Client: A methionine in a loop sits at the heart of this site on the zinc finger CGNR domain-containing protein. I have a helical minibinder against it.

Target: MNLNHVFVCGNPALDFAATLRARRSTRFEMFVTPDRLNAWYLESGVVDTIVPGEEDDVEQAKAVREAIYRLVTARRLGERFDEKSLGTLNEAARRPPATPQLTPSGRRTEATPEQALSTVARYAVELLSGPDVPLMKECGNPECTRVYIDRSRGMRRQWCGMDSCGNKIKAAAYRARKKTAPHAAAH

Starting binder: SRLRERRIRVLEVRFVAEIAEEQKRVRERYKERRARGSGVSADEQYAEADAVFDRVTAKYDRRARRLD

Co-folded model of the target and the binder:
């Protein structure tokens, strides 16, 4: 399995929700340690530097992620927001976020993991209340379960990415056709 | 037959390898365009990678038919 963080969804809140992979089957957890969570905050670009935070930040981050996923699913399906998930998201968003500072070399954002989590929660608030809601799609690979933003013409994008899922599904279809092709003449 | 099955598996290996190589070229081309400041959308890159897949698929569909 690929243990590297992947950023294909087109929004930080959706990329964060995607860190539990294969939600309908194996449910691979990417946030297995505080270091793996902090790597996500850095690689996503939410913050530039992480300073030490509290010991239970991983479990709180997972709780917020699951709230985001449930609220995203509700918005995609035209369903009401679950009150518990809404409460969890809003509590995280109320906490102090990461704040950018201007330096001679540009913007720099230093944060604790709690501040980074609040920043992700605020991205989710903006996503779920903003104009990109109609552009959200679940990846066409049924095992993937990523939700991404489709900005393509006619919203024709079917996968979270060709390298991630599109190739897998289309290659499987190709192989399936090759197994059955010799018997097509049965009339 | 086991011989035909082996030949199909060889074509599948080549198919996957060719997809990977051609899509790598797409990624590198778009990386260069971004570096030059061109307004490049992720959806355009996706569409080119998808078109590569379809073109290579058609190529290998023809090769597999010749085994019949």
């Amino acid at each position: 399995m690929n243990l590297n963080h992947v950023f294909v969804c087109g929004n930080p809140a959706l990329d964060f929700a995607a860190t539990l992979r294969a939600r309908r089957s194996t449910r691979f957890e990417m946030f297995v340690t505080p270091d793996r969570l902090n790597a996500w905050y850095l690689e996503s670009g939410v913050v530039d530097t992480i300073v030490p935070g509290e010991e239970d930040d991983v479990e709180q981050a997972k709780a917020v992620r699951e709230a985001i996923y449930r609220l995203v699913t509700a918005r995609r399906l035209g369903e009401r927001f679950d009150e518990k998930s809404l409460g969890t998201l809003n509590e995280a968003a109320r906490r102090p976020p990461a704040t950018p500072q201007l330096t001679p070399s540009g913007r720099r954002t230093e944060a604790t993991p709690e501040q980074a989590l609040s920043t992700v929660a605020r991205y989710a608030v903006e996503l779920l209340s903003g104009p990109d809601v109609p552009l959200m799609k679940e990846c066409g690979n049924p095992e993937c379960t990523r939700v991404y933003i489709d900005r393509s013409r006619g919203m024709r994008r079917q996968w979270c990415g060709m390298d991630s899922c599109g190739n897998k599904i289309k290659a499987a279809a190709y192989r399936a056709r090759k197994k059955t092709a010799p018997h097509a003449a049965a009339h | 037959s086991r011989l035909r099955e082996r030949r199909i598996r060889v074509l599948e290996v080549r198919f996957v390898a060719e997809i990977a190589e051609e899509q790598k070229r797409v990624r590198e081309r778009y990386k260069e365009r971004r570096a030059r400041g061109s307004g490049v959308s992720a959806d355009e890159q996706y569409a080119e990678a998808d078109a590569v897949f379809d073109r290579v698929t058609a190529k290998y569909d023809r090769r597999a038919r010749r085994l019949d």

Consultant: None of these binders has been made or assayed, so structures and outcomes alike are computed. All replacements are in the binder, and any residue numbered above 68 is the target's.

Client: Take D43S with F53L. D43 salt-bridges target R157 and hydrogen-bonds to the R151 and S152 backbone; F53 rests against M162, N167, K170 and A171.

Consultant: Predicted binding is reduced relative to the start, and no reliable placement emerges. Serine drops a charge and leucine an aromatic ring, so either could be responsible.

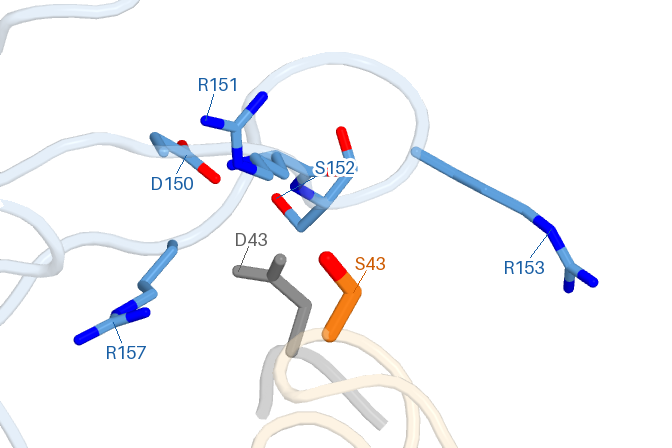
D43S overlaid on the earlier pose near target R151, S152 and R157, with the old side chain gray, the new orange and the target blue. These views use one predicted model apiece and draw its polar contacts as dashes; the description keeps to bonds found in a majority of the models.

Client: What about Y46Q? The tyrosine lies against target R157, W159, G161 and M162, hydrogen-bonding to the backbone of Q158 and W159.

Consultant: It is predicted to be deleterious. The pose is uncertain, but glutamine probably cannot cover that loop as a ring does.

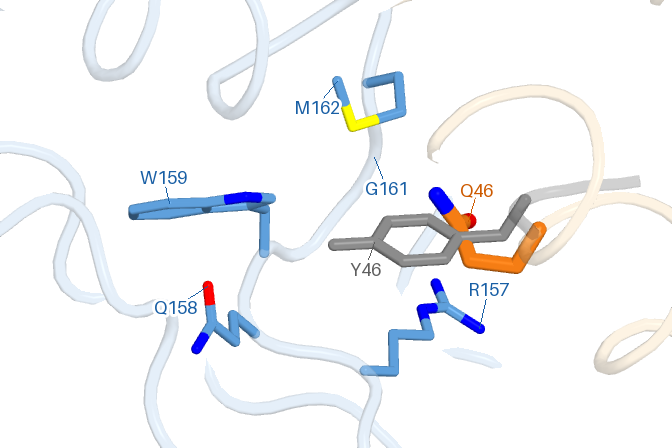
Y46Q superimposed on the earlier pose beside target R157, W159 and M162.

Client: And D54E, where the aspartate pairs with target K170?

Consultant: The modelled interaction gets weaker, with no dependable geometry. Since the charge is kept, side-chain length may matter here.

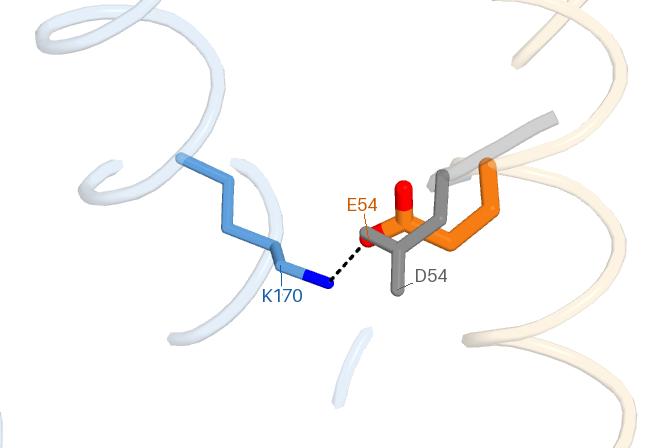
D54E beside target K170.

Client: Y46R puts arginine in place of the ring lying along the W159 loop.

Consultant: That is expected to reduce affinity. Its contacts are unresolved, though a positive charge could be unwelcome near target R157.

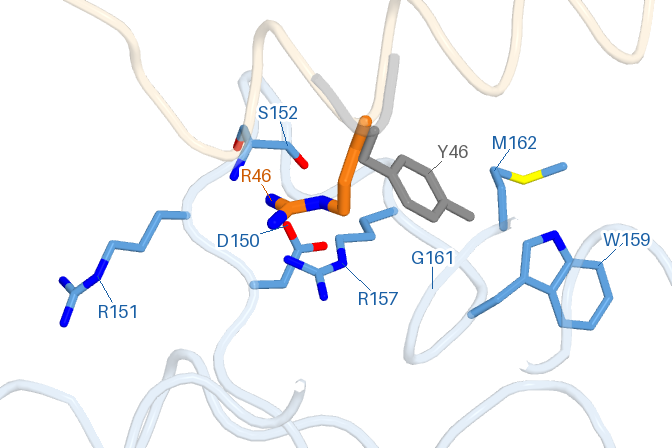
Y46R laid onto the earlier pose near target R157, W159 and M162.

Client: Suppose Y46S, at the same loop, comes with A64Q, whose alanine touches target K178.

Consultant: Predicted binding is reduced, so the start remains the running best. This design cannot be placed with confidence. Losing the ring is a plausible cause, but A64Q may contribute.

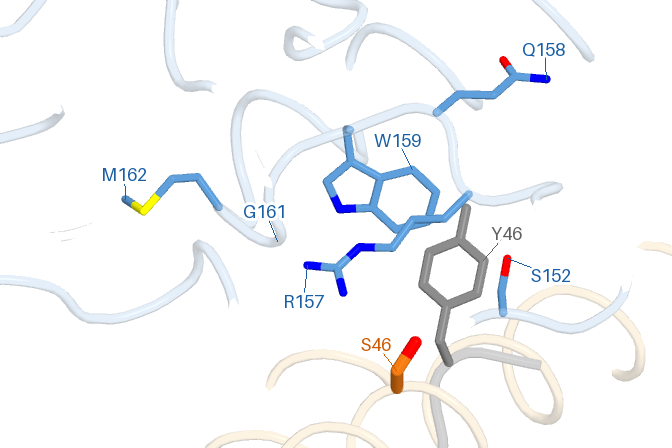
Y46S with target R157, Q158, W159 and M162.

Client: How about A42L and D50E? A42 has no steady contact, while D50 touches target M162 and salt-bridges K170.

Consultant: The modelled interaction gets much stronger, and this becomes the running best. L42 reaches target V8, and E50 keeps the aspartate's partners. A new hydrophobic contact and a longer reach toward the lysine could both help.

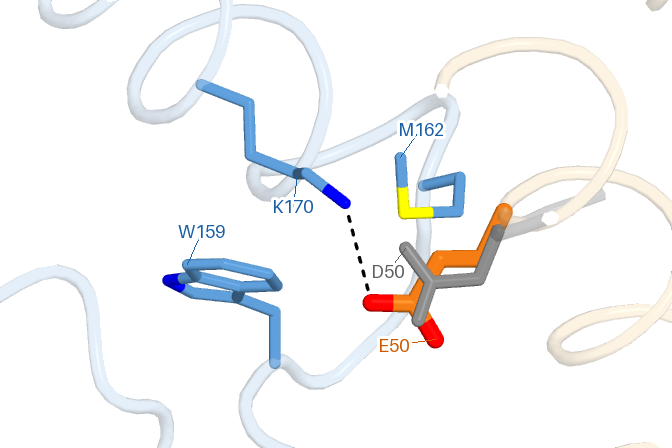
D50E among target W159, M162 and K170.

Client: From there, L42R with E50D changes the residue on target V8 and the one on M162 and K170.

Consultant: The pair is predicted to be strongly deleterious, and the pose becomes unreliable. Arginine is presumably a poor partner for valine, and shortening the acid may add to the cost.

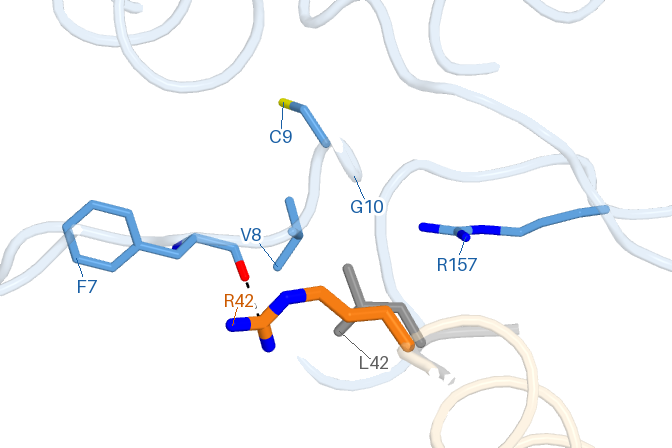
L42R near target F7, V8 and R157.

Client: What of D43E with E50Q? The present acids pair with target R157 and K170, respectively.

Consultant: Predicted binding is greatly reduced. There is no trustworthy structure to inspect; glutamine cannot form a salt bridge, but either replacement could be at fault.

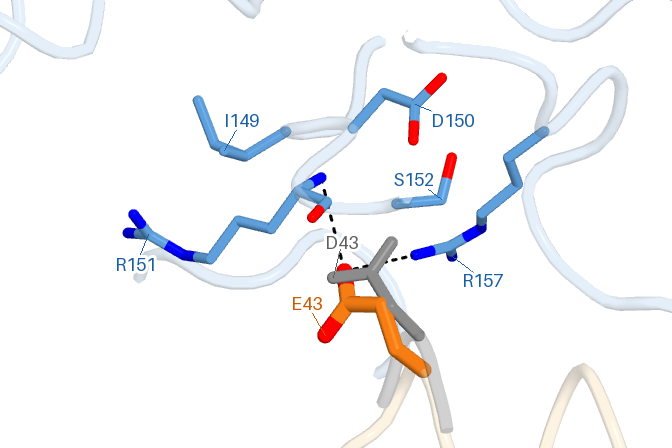
D43E near target D150, R151, S152 and R157.

Client: And D43E alone, where aspartate holds R157 and the backbone of R151 and S152?

Consultant: That too is expected to reduce affinity sharply. Glutamate keeps the salt bridge and the R151 bond, and still sits near the like charge of D150, but loses the S152 hydrogen bond. This loop seems to fit the shorter acid.

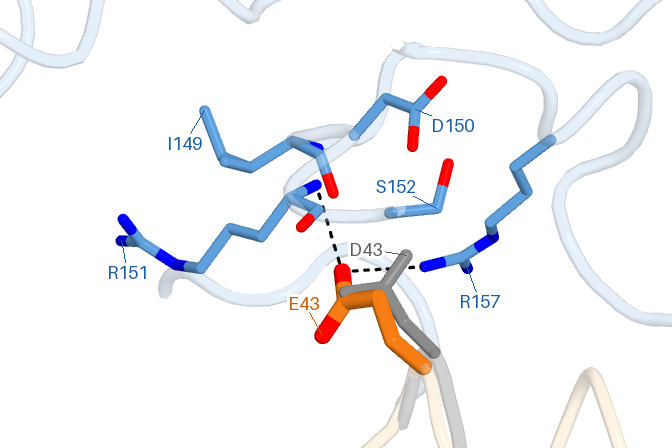
D43E alongside target R151, S152 and R157.

Client: Consider L42I and Y46D, at the contacts with target V8 and the W159 loop.

Consultant: The modelled interaction gets weaker. I42 still meets target V8. D46 touches R157 and M162 and bonds to the M162 backbone, but leaves Q158, W159 and G161, while binder D43 loses its S152 bond. Poorer coverage of the loop is a likely factor.

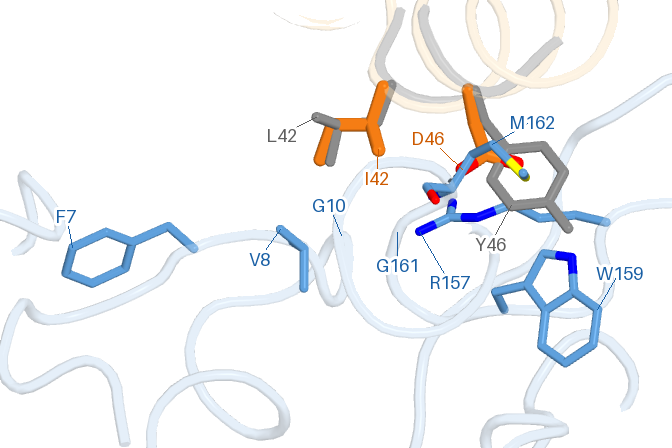
Y46D and L42I with target V8, R157, W159 and M162.

Client: What about A49L with F53Y? Both old residues touch target M162, and F53 also meets N167, K170 and A171.

Consultant: Predicted binding is much reduced. L49 adds contact with D163, and Y53 hydrogen-bonds to the A171 backbone instead of packing there. These contacts don't explain so large a loss, though crowding is possible.

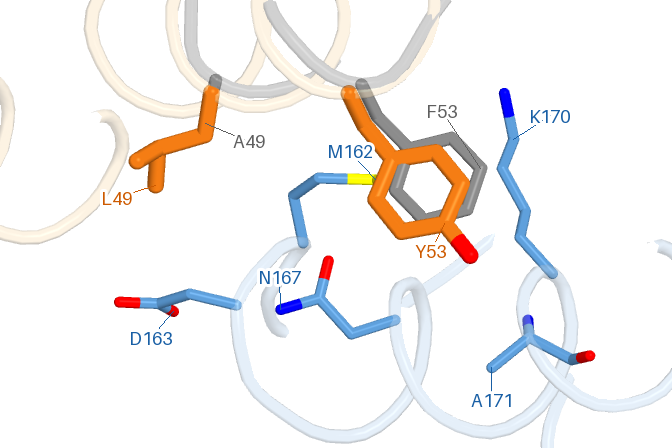
F53Y and A49L around target M162, D163 and A171.

Client: Now R4Q with Y46L. Binder R4 has no lasting target contact; Y46 lines the W159 loop.

Consultant: This combination is predicted to be highly deleterious, with no settled pose. Leucine lacks both ring and hydroxyl, suggesting that hydrophobicity alone is insufficient, although R4Q's share is unknown.

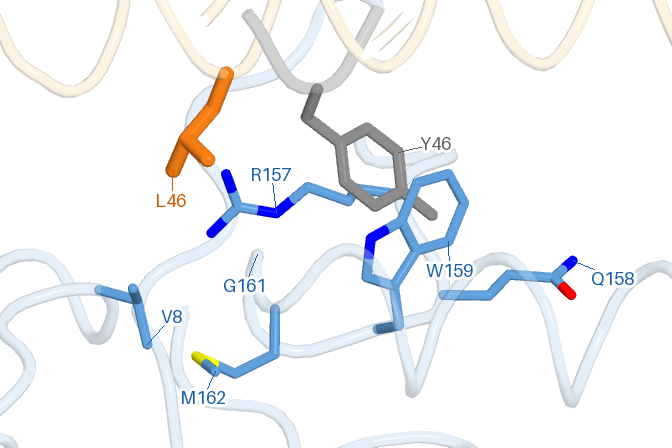
Y46L beside target R157, Q158, W159 and M162.

Client: And F15A with R65A? F15 leans on target Y174, and R65 has no regular partner on the target.

Consultant: Predicted binding is improved, so both join the running best. A15 only grazes Y174, A65 remains without a steady contact, and binder F53 loses touch with N167. The contacts offer no clear reason for the gain.

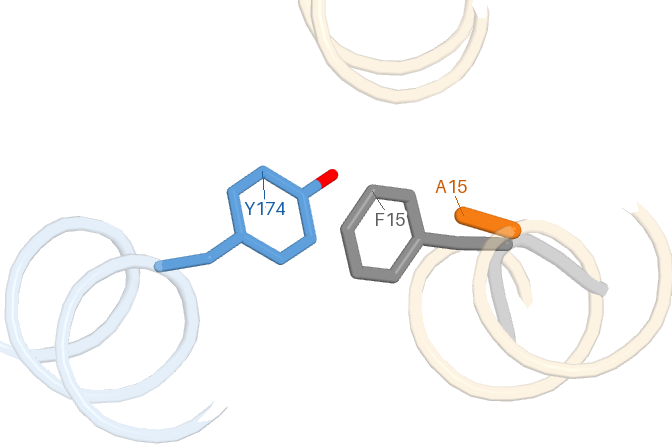
F15A next to target Y174.

Client: On that design, take L42A and D43S, which alter the residues on target V8 and on R151, S152 and R157.

Consultant: The modelled interaction gets far weaker. A42 still touches target V8, but S43 merely brushes R151 and R157, and binder Y46 loses its backbone hydrogen bonds. Binder F53 and D61 gain contacts with N167 and Y174, apparently too little to offset a loosened hold on the loop.

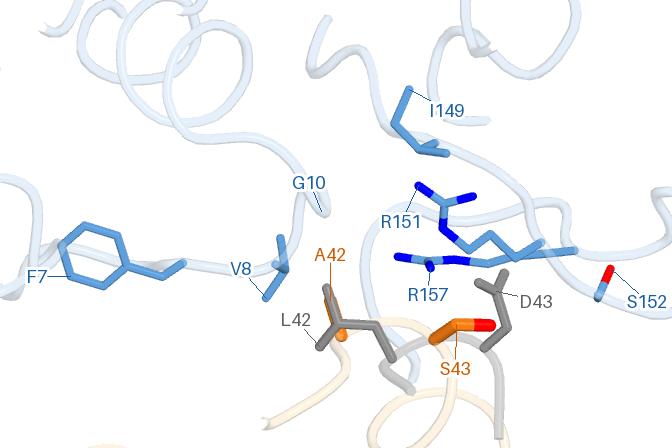
D43S and L42A with target V8, R151, S152 and R157.

Client: How does Y46Q fare with A49I? Both old residues meet target M162, and the tyrosine also spans R157 to G161.

Consultant: They are expected to reduce affinity. I49 keeps M162 and binder A15 settles against Y174, but Q46 only touches G161 and bonds to the M162 backbone. As with Y46Q alone, the missing tyrosine probably matters.

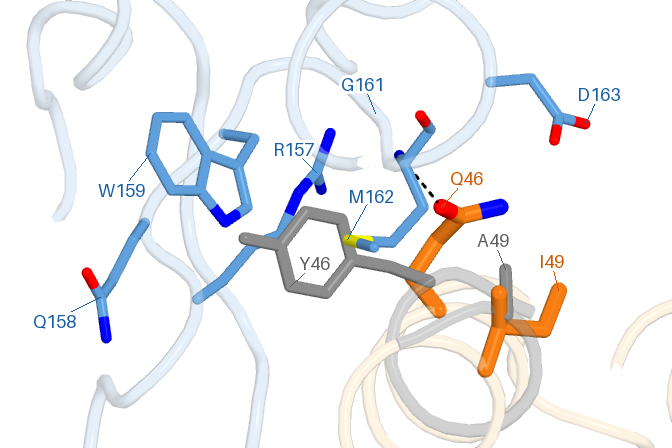
Y46Q and A49I near target W159, G161 and M162.

Client: What about L42M, on target V8, together with D54N, at a salt bridge to K170?

Consultant: Predicted binding is sharply reduced. M42 retains target V8, while N54 offers K170 just a hydrogen bond. Binder T57 leaves Y174 as D61 engages it, and F53 regains N167. Either the lost charge or methionine's flexibility could be costly.

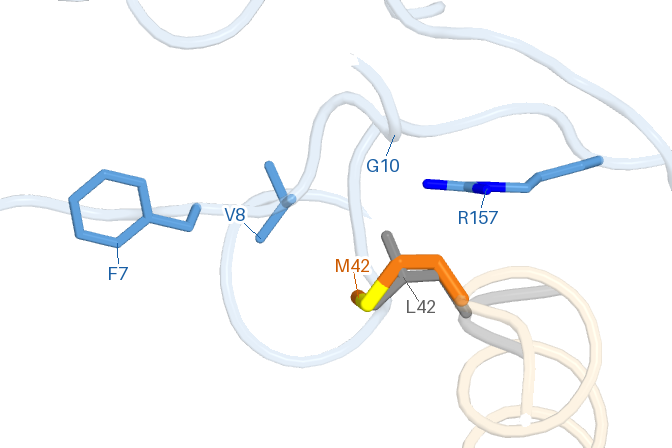
L42M beside target F7, V8 and G10.

Client: And L42V by itself, at that contact with target V8?

Consultant: It is predicted to be strongly deleterious. Valine still touches target V8, and binder F53 and D61 pick up N167 and Y174, but D43 no longer nestles against S152. Leucine's longer reach may help seat its neighbor, and valine is also less suited to a helix.

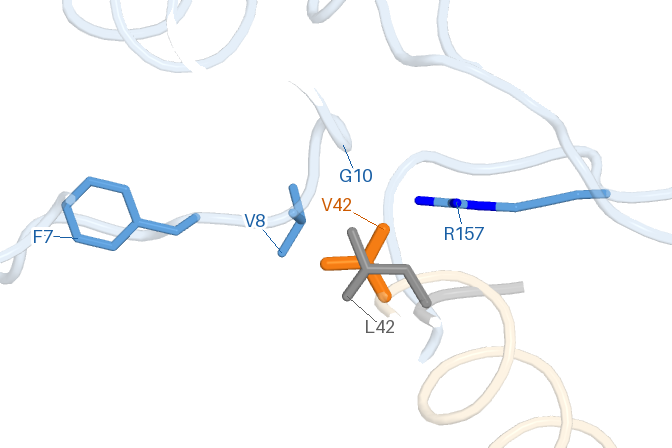
L42V facing target F7, V8 and R157.

Client: What does V16F do? That valine, in the binder's first helix, has no consistent target contact.

Consultant: It is expected to enhance affinity, and it is kept. F16 lies against A171, Y174 and R175, while binder D61 gains packing and a hydrogen bond with Y174. The larger ring probably covers a stretch of target helix beyond valine's reach.

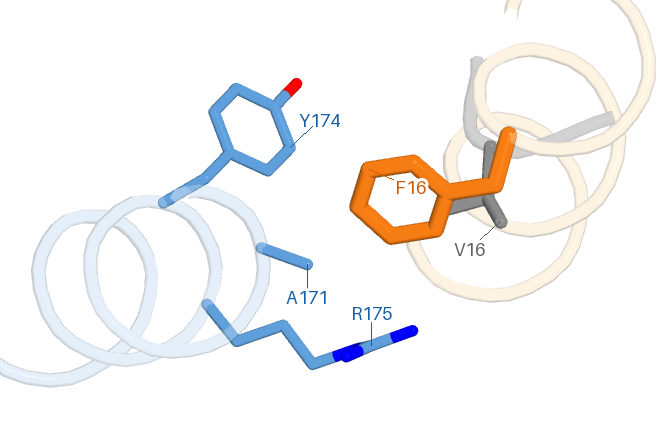
V16F against target A171, Y174 and R175.

Client: Which design comes out best overall?

Consultant: The one carrying F15A, V16F, A42L, D50E and R65A. Its interface is modelled with confidence, and predicted binding is greatly improved over the start.

Final binder: SRLRERRIRVLEVRAFAEIAEEQKRVRERYKERRARGSGVSLDEQYAEAEAVFDRVTAKYDRRAARLD

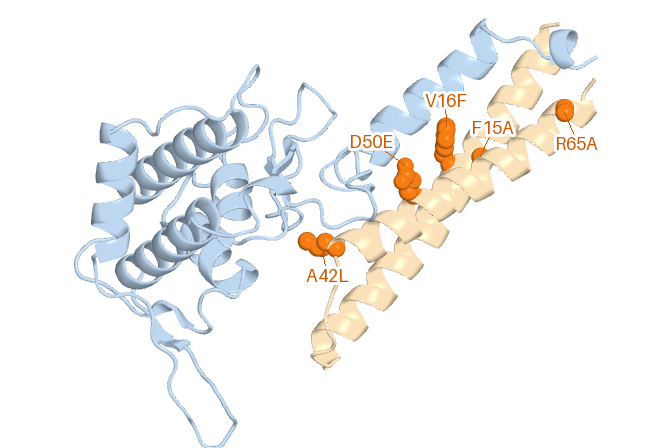
The final complex, with the target pale blue, the binder pale orange and side chains that differ from the start as orange spheres.

Client: So what does this target want from a binder?

Consultant: Along the target's loops, the predictions favor leucine at binder position 42 against target V8, a short acid at 43 for R157 and the nearby backbone, and tyrosine at 46 to combine packing with backbone hydrogen bonds. They favor acids facing K170: aspartate at 54 and, on evidence only from paired replacements, glutamate at 50. Alanine at 49 and phenylalanine at 53 appear to suit M162, though neither is varied alone, and a phenylalanine at 16 adds coverage around Y174.

They argue against replacing Y46, lengthening D43 or D54, or shrinking L42. Designs that neutralize the acids at 43, 50 or 54 also fare worse. Even a replacement that preserves charge or hydrophobicity can reduce predicted binding when its shape differs.